# Side-chain preferences of a minibinder against a DSBA-like thioredoxin domain

The target is a bacterial DSBA-like thioredoxin domain-containing protein.

Target sequence: MRIDIWSDIVCPFCYIGGRHLQLALERFDHADQVEVVWRSFELDPGAVNDPQADLTDQLAAKYQMTRDEAEANQQQVAEAMGAVGLEFNWRDAHPANTFDAHRLAHLAAARGLSEEAQTAFEKAYFTDGQAVGDHRVLRDLAVGIGLDTDEVDTVLTSDRYADEVRADEDRARDHGISAVPTFVLAGQYSVSGAQPVDTLVDVLEQVWNLTEKSPLVPVSGPAGESCGVEGCD

Starting minibinder sequence: NNHGRRARYIVIIRGDARPLPKVVVLEASEDHEELFELVDEAVEEYIREVDSDKGVEVEIYDKQGNEIEYELN

Here is the predicted structure of the unmutated complex.
């Protein structure tokens, strides 16, 4: 069963939702038959990389609230992350453009390191207060998870994987996905938001029962035709 | 109206305006009266989100995978 996840690096509920899915898969009897595919989404394609900017001031301005109200909201998010073993040092976080991080996530997926890239980039942003739009930061993170240095440098000095990021964003639009995280299970069912772990387990079990119990459709005829193992998808 | 034993239900909402069905999990009493009210609310929210009631269909399952009969209005 494939799970496609539309996510952005700077989305706090995407970070939580990813952790909830990990915990749900630990409890799901068929987890070894699940493939997780991370899909690119940009909450703010026009975001400016500014390591001097205060994220909380920017959020207060964006949502027309006081600094104190924005801090309370950030603290509530940090408490939600803490409940699942994630740390959000929101006082150290900086606004970032995520396009180049998503391009490197596509390189990582092509090298079997998709989960490692997702985790490293999110931790860098939420926990470590790193500027995930900065190419030096991204290079060190990407090499640190095991990507080839020359390949990473090629991506960062070119537009390689830009089309793959845009294709994921186009697919999100075609599916009516306008918010993240969004999970698409078995290519057939959507789940919106960072659902509780118990909820994700229930949904995984139900979607498995609806889609995977009868993966083959018999073909019959007077000549004894058959359906191949994969020809009945 | 009163909370009996509570259970979790998986609700699948599909419609012509959106290519992928939406899955919602609802907690409600086992007598299903509360469940059907919550399902009605979830369907109304879906219709507002996609701005269409065309082809809307609902499936409800309990945790054992049994389908719960529901009438969409």
């Amino acid at each position: 069963m494939r799970i496609d996840i539309w996510s952005d690096i700077v989305c706090p509920f995407c970070y939580i939702g990813g952790r909830h899915l990990q915990l749900a898969l630990e409890r799901f009897d068929h987890a070894d038959q699940v493939e997780v595919v991370w899909r690119s989404f940009e909450l703010d394609p026009g975001a400016v990389n500014d390591p001097q900017a205060d994220l909380t001031d920017q959020l207060a301005a964006k949502y027309q609230m006081t600094r104190d109200e924005a801090e309370a909201n950030q603290q509530q998010v940090a408490e939600a992350m803490g409940a699942v073993g994630l740390e959000f040092n929101w006082r150290d976080a900086h606004p970032a453009n995520t396009f180049d991080a998503h391009r490197l996530a596509h390189l990582a997926a092509a090298r079997g390191l998709s989960e490692e890239a997702q985790t490293a980039f999110e931790k860098a942003y939420f926990t470590d207060g790193q500027a995930v739009g900065d190419h030096r930061v991204l290079r060190d993170l990407a090499v640190g998870i095991g990507l080839d240095t020359d390949e990473v440098d090629t991506v960062l000095t070119s537009d390689r994987y830009a089309d793959e990021v845009r294709a994921d964003e186009d697919r999100a639009r075609d599916h009516g996905i306008s918010a993240v995280p969004t999970f698409v299970l078995a290519g057939q069912y959507s789940v919106s938001g960072a659902q509780p772990v118990d909820t994700l387990v229930d949904v995984l079990e139900q979607v498995w029962n609806l889609t995977e119990k009868s993966p083959l459709v018999p073909v019959s005829g007077p000549a004894g035709e058959s359906c191949g193992v994969e020809g009945c998808d | 109206n009163n909370h009996g034993r509570r259970a979790r239900y998986i609700v699948i909402i599909r419609g012509d305006a959106r290519p992928l069905p939406k899955v919602v999990v609802l907690e409600a009493s086992e007598d299903h009266e509360e469940l059907f009210e919550l399902v009605d609310e979830a369907v109304e929210e879906y219709i507002r989100e996609v701005d269409s009631d065309k082809g809307v269909e609902v499936e409800i399952y309990d945790k054992q995978g049994n389908e719960i009969e529901y009438e969409l209005n």

All structures and binding outcomes described here are computed predictions rather than measurements.

## Trial 1: R8E, I10K, P21D

Given R8E, I10K and P21D, binding is expected to diminish, and the starting design remains the incumbent. On its first strand, Arg8 forms a salt bridge with target Asp202, while Ile10 rests against target Asp202 and Gln206. On its second, Pro21 lies against target Tyr189. The variant cannot be placed reliably. Charge reversal beside an aspartate and new charges at nonpolar positions could each contribute.

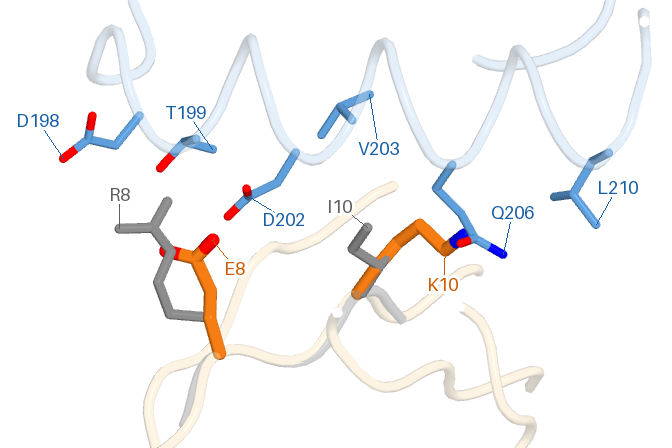
I10K and R8E, laid onto the earlier pose, with old side chains in gray, new ones in orange and target residues, including Asp198, Asp202 and Gln206, in blue. Dashes in these pictures mark polar contacts in a single prediction; only those that persist from model to model count as bonds in the text.

## Trial 2: I10V

The I10V mutation greatly boosts predicted affinity and is carried forward. Valine keeps isoleucine's strand-favoring β-branch and its contacts with target Asp202 and Gln206, but is one carbon smaller. Binder Tyr61 now also reaches target Leu210, suggesting that the smaller residue lets the sheet settle better against the target helix.

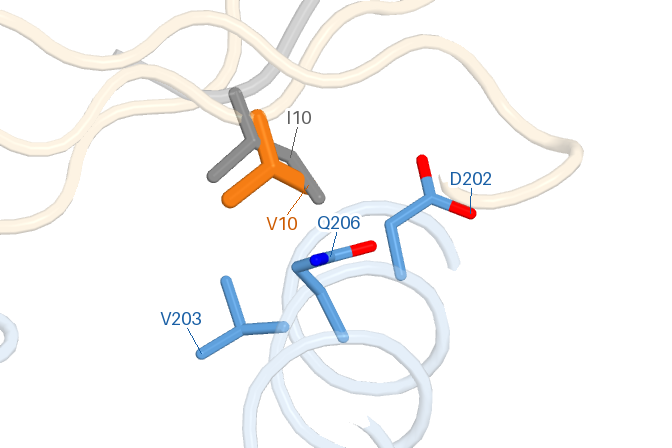
I10V beside target Asp202, Val203 and Gln206.

## Trial 3: Y61R

The Y61R variant underperforms the incumbent in predicted binding and is dropped. Tyr61, on the binder's third strand, spans target Gln206 and Leu210. Arginine retains only Leu210, although the backbone of binder Asp62 gains a hydrogen bond to Gln206. A flat ring probably covers this helical surface better than a flexible, charged chain.

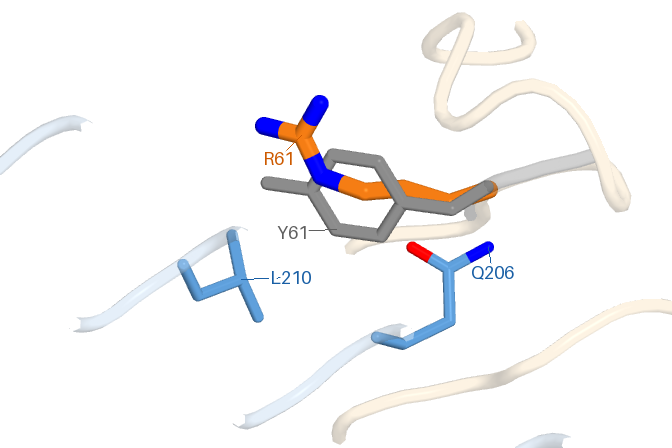
Y61R beside target Gln206 and Leu210.

## Trial 4: R8K, L20K, K22R

With R8K, L20K and K22R, the design is predicted to be a far worse binder, and the incumbent stands. No dependable pose emerges. Binder Leu20 ordinarily nestles among target His175, Val184 and Gln188, a partly nonpolar site where lysine may be costly to bury. The other mutations conserve charge, and binder Lys22 only grazes target Ser190, but neither can be excluded as a cause.

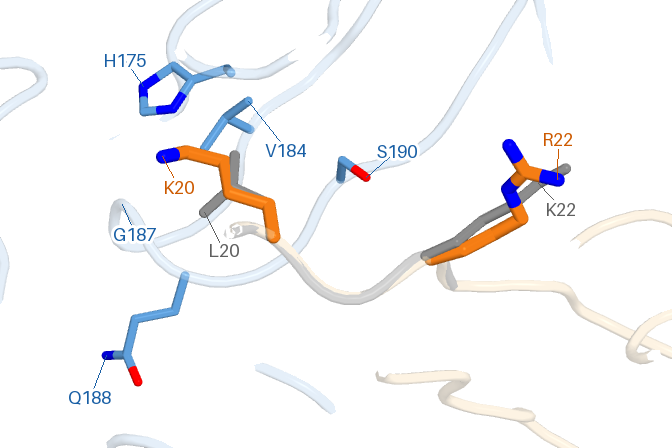
L20K and K22R, laid onto the earlier pose, near target His175, Val184, Gln188 and Ser190.

## Trial 5: R8M, L20F, V25L

Incorporating R8M, L20F and V25L is expected to reduce affinity sharply, so none is kept. The variant's placement is uncertain, but methionine cannot reproduce the salt bridge from binder Arg8 to target Asp202. The other mutations add bulk where binder Leu20 meets target Val184 and binder Val25 meets target Thr199, so crowding may compound the loss.

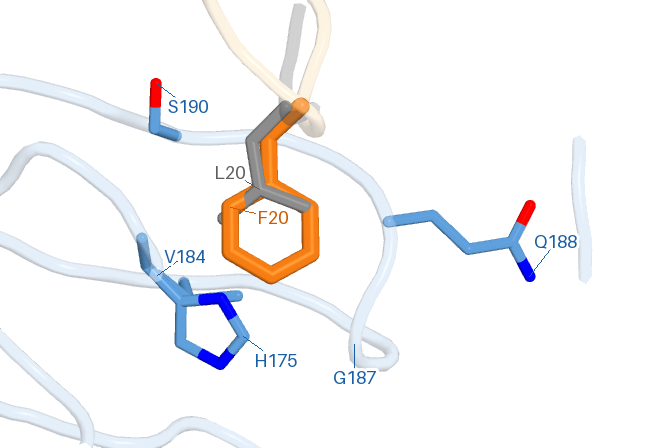
L20F with target His175, Val184 and Gln188.

## Trial 6: V10L, V23S, V25N

Given V10L, V23S and V25N, modelled binding is much weaker, and the incumbent is retained. Binder Val23 normally sits against target Tyr189 and Val203 while its backbone pairs with target Ser190. Serine and asparagine would make the second strand's contact face polar, and leucine adds bulk at position 10. Without a trustworthy pose, both explanations remain tentative.

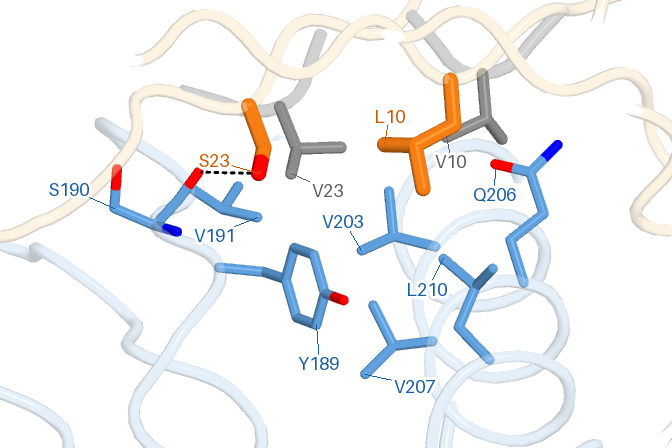
V23S and V10L with target Tyr189, Val191, Val203 and Gln206.

## Trial 7: R8E, V25A, K63A

Together, R8E, V25A and K63A severely compromise predicted affinity and are discarded. In the incumbent, Arg8 and Lys63 both form salt bridges with target Asp202. Glu8 instead brings a like charge close to that aspartate, and Ala63 makes no lasting contact. Binder Ala25 still touches target Thr199, leaving electrostatics as the likelier cause.

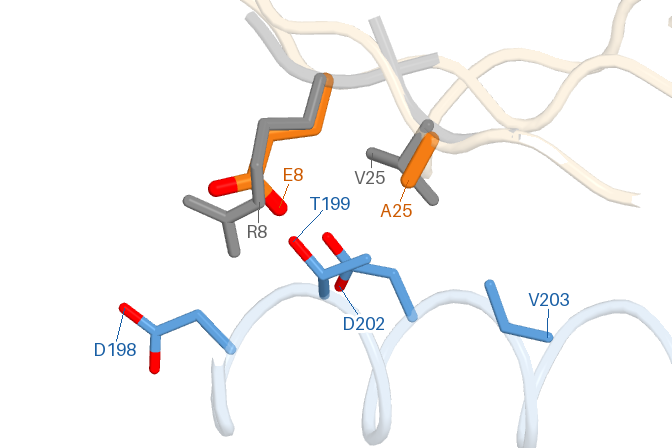
V25A and R8E near target Asp198, Thr199 and Asp202.

## Trial 8: V10M

The V10M variant falls far below the incumbent in predicted binding, so valine stays. Methionine touches target Gln206 but loses Asp202. Binder Tyr61 also parts from Gln206, which gains a hydrogen bond to the backbone of binder Asp62. The longer side chain appears to disturb how the sheet sits on the helix.

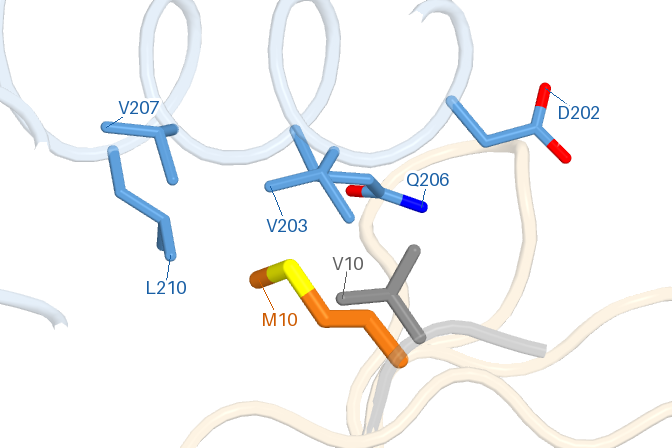
V10M with target Asp202, Val203, Gln206 and Leu210.

## Trial 9: V10I, V23I, V50I

With V10I, V23I and V50I, the design is computed to be a worse binder and is set aside. Binder Ile10 adds a contact with target Val203, and Ile23 adds one with target Val191, but binder Lys63 loses its salt bridge. Position 50, in the binder's helix, has no steady target contact either way. The return to Ile10 is the leading suspect, given trial 2.

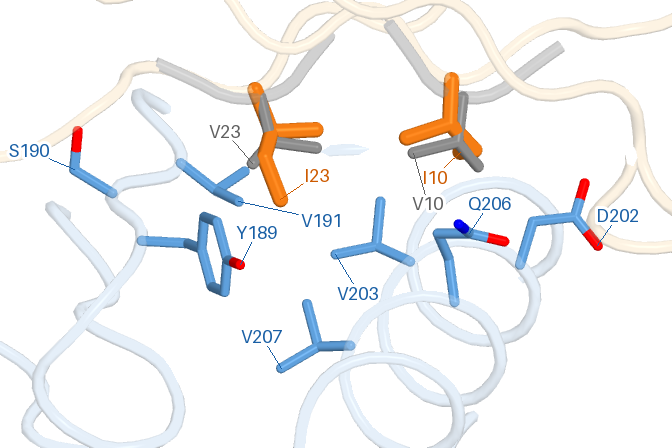
V23I and V10I with target Tyr189, Val191, Asp202 and Val203.

## Trial 10: P21I, V23I, V25A

Incorporating P21I, V23I and V25A raises predicted affinity, and this variant becomes the incumbent. Unlike proline, binder Ile21 has a backbone NH to donate, and it pairs with target Gln188 as well as Ser190. Binder Ile23 reaches target Val191, Ala25 keeps target Thr199, and Val10 gains target Val203.

Better strand pairing plausibly outweighs the contacts lost by binder Pro19, Tyr61 and Lys63 with target His175, Leu210 and Asp202, respectively, although no mutation is tested alone.

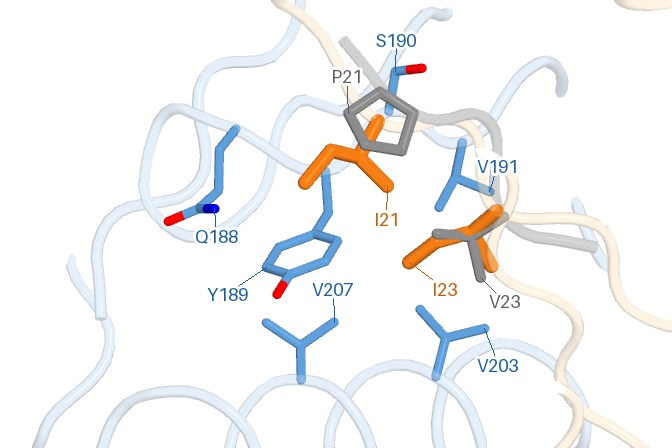
V23I and P21I along target Gln188, Tyr189, Ser190 and Val191.

## Trial 11: L20Y, I21S, K63M

Given L20Y, I21S and K63M, binding is expected to weaken, and the incumbent holds. Binder Tyr20 hydrogen-bonds to target His175, Ser21 preserves the backbone pairing, and Met63 leans on target Asp202, which lysine only brushed. However, binder Val10 loses target Val203, and binder Ile23 loses target Val191. Gains around the loop may come at the expense of central hydrophobic packing.

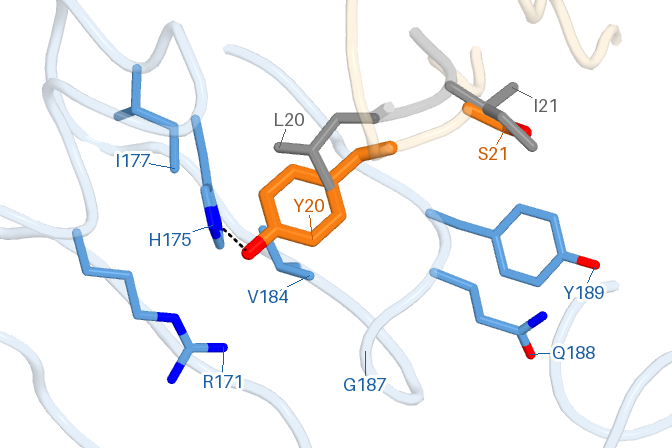
L20Y and I21S with target His175, Val184, Gln188 and Tyr189.

## Trial 12: V10H

The V10H mutation strongly compromises predicted affinity and is rejected. Histidine hydrogen-bonds to target Gln206 but gives up Asp202 and Val203. Binder Ile23 and Tyr61 also lose target Val191 and Gln206, respectively. As with methionine, a larger residue here seems to unsettle its neighbors.

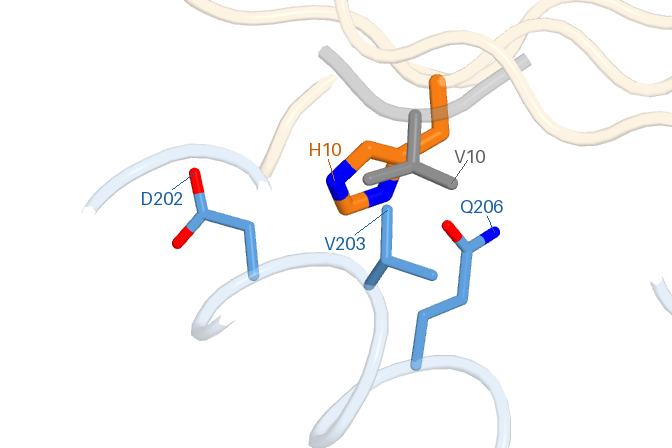
V10H beside target Asp202, Val203 and Gln206.

## Trial 13: L20F, I23V, Y61L

The set L20F, I23V and Y61L trails the incumbent in modelled binding and is not retained. Binder Phe20 adds contacts with target Ile177 and Ser190, while Val23 and Leu61 keep their predecessors' partners. The backbone of binder Asp62 again bonds to target Gln206. These contacts do not explain the decline.

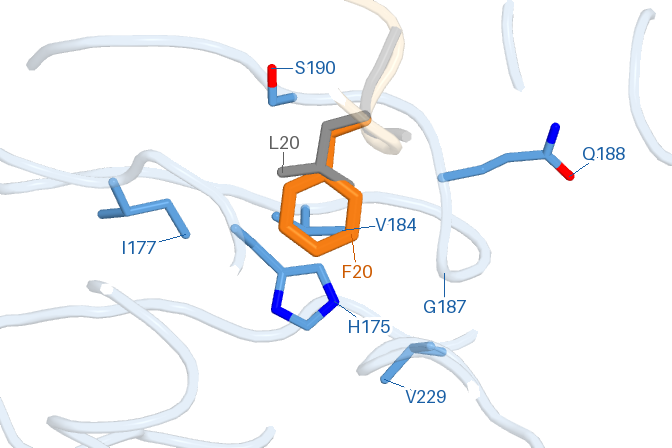
L20F among target His175, Ile177, Val184, Gln188 and Ser190.

## Trial 14: R8D, V10A, L20R

With R8D, V10A and L20R, the prediction is a much poorer binder with no well-defined pose, so the incumbent is unchanged. Binder Asp8 would face acidic target Asp202, Ala10 may be too small to reach target Val203, and Arg20 would bring charge toward target Val184. Their effects cannot be separated.

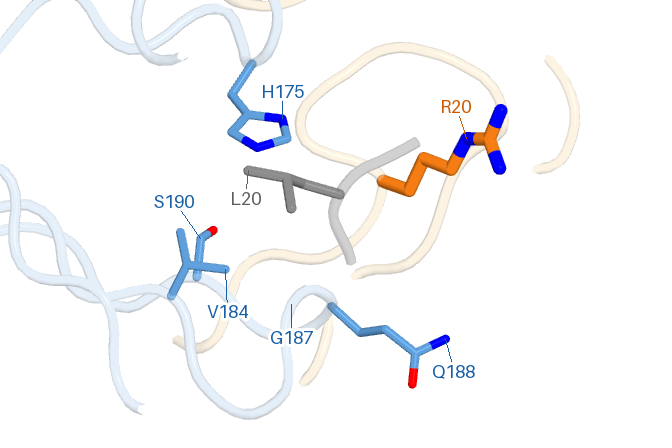
L20R with target His175, Val184 and Gln188.

## Trial 15: I21A, I23V, E41Q

Incorporating I21A, I23V and E41Q is predicted to boost affinity, and all three are carried forward. Binder Ala21 keeps the strand pairing and its contact with target Tyr189, and adds a backbone hydrogen bond to target Ser190. Binder Val23 retains isoleucine's partners, while helical position 41 has no persistent target contact before or after.

Elsewhere, binder Arg18 hydrogen-bonds to the backbone of target Gly176, Leu20 reaches target Ser190, and Tyr61 regains target Leu210. Smaller strand residues may permit a closer fit, though a contribution from E41Q remains possible.

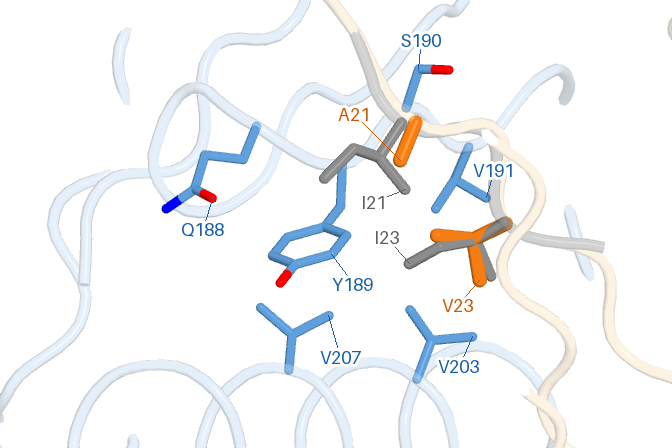
I23V and I21A with target Gln188, Tyr189, Ser190 and Val203.

## Trial 16: A42V

Given A42V, expected binding is essentially unaltered, and the incumbent keeps alanine. Neither residue at this position in the binder's helix steadily engages the target. A hydrogen bond appears between binder Arg14 and target Tyr189, without evident benefit.

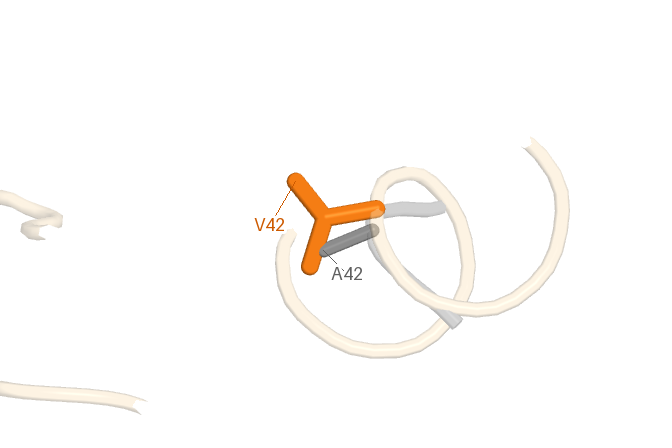
A42V, with no target residue close enough to be drawn.

## What the target wants from a binder

The best design is that of trial 15. It differs from the start by I10V, P21A, V25A and E41Q, and is predicted to bind far better, through a confidently modelled interface.

Final sequence: NNHGRRARYVVIIRGDARPLAKVVALEASEDHEELFELVDQAVEEYIREVDSDKGVEVEIYDKQGNEIEYELN

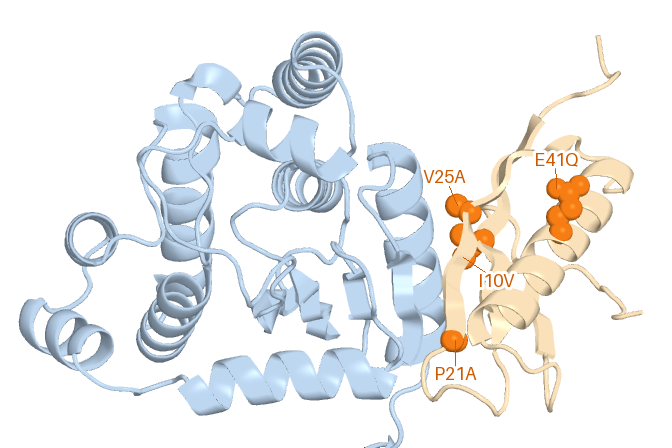
The final complex, with the target in pale blue, the binder in pale orange and side chains that differ from the start as orange spheres.

The predictions favor a binder sheet that pairs with the target strand at Gln188 and Ser190 and presents compact side chains to the adjacent helix. The clearest preference is for valine at binder position 10, against target Asp202, Val203 and Gln206; isoleucine, methionine and histidine are each far less favorable. At binder position 61, tyrosine is preferred to arginine for covering target Gln206 and Leu210.

The remaining preferences rest on combined mutations. Along the binder's pairing strand, they point to a residue with a backbone NH, such as alanine, at 21, valine or isoleucine at 23, and a small side chain at 25. Binder Ile12, never varied, adds to the packing around target Tyr189. Binder Leu20 suits the site at target His175 and Val184, and the positive charges of binder Arg8 and Lys63 complement target Asp202.

On the binder, the predictions disfavor acids at position 8, extra bulk at 10, charged or aromatic replacements at 20, and polar residues at 23 and 25. They tend to reward a close fit of the whole sheet over added contacts from any one large side chain.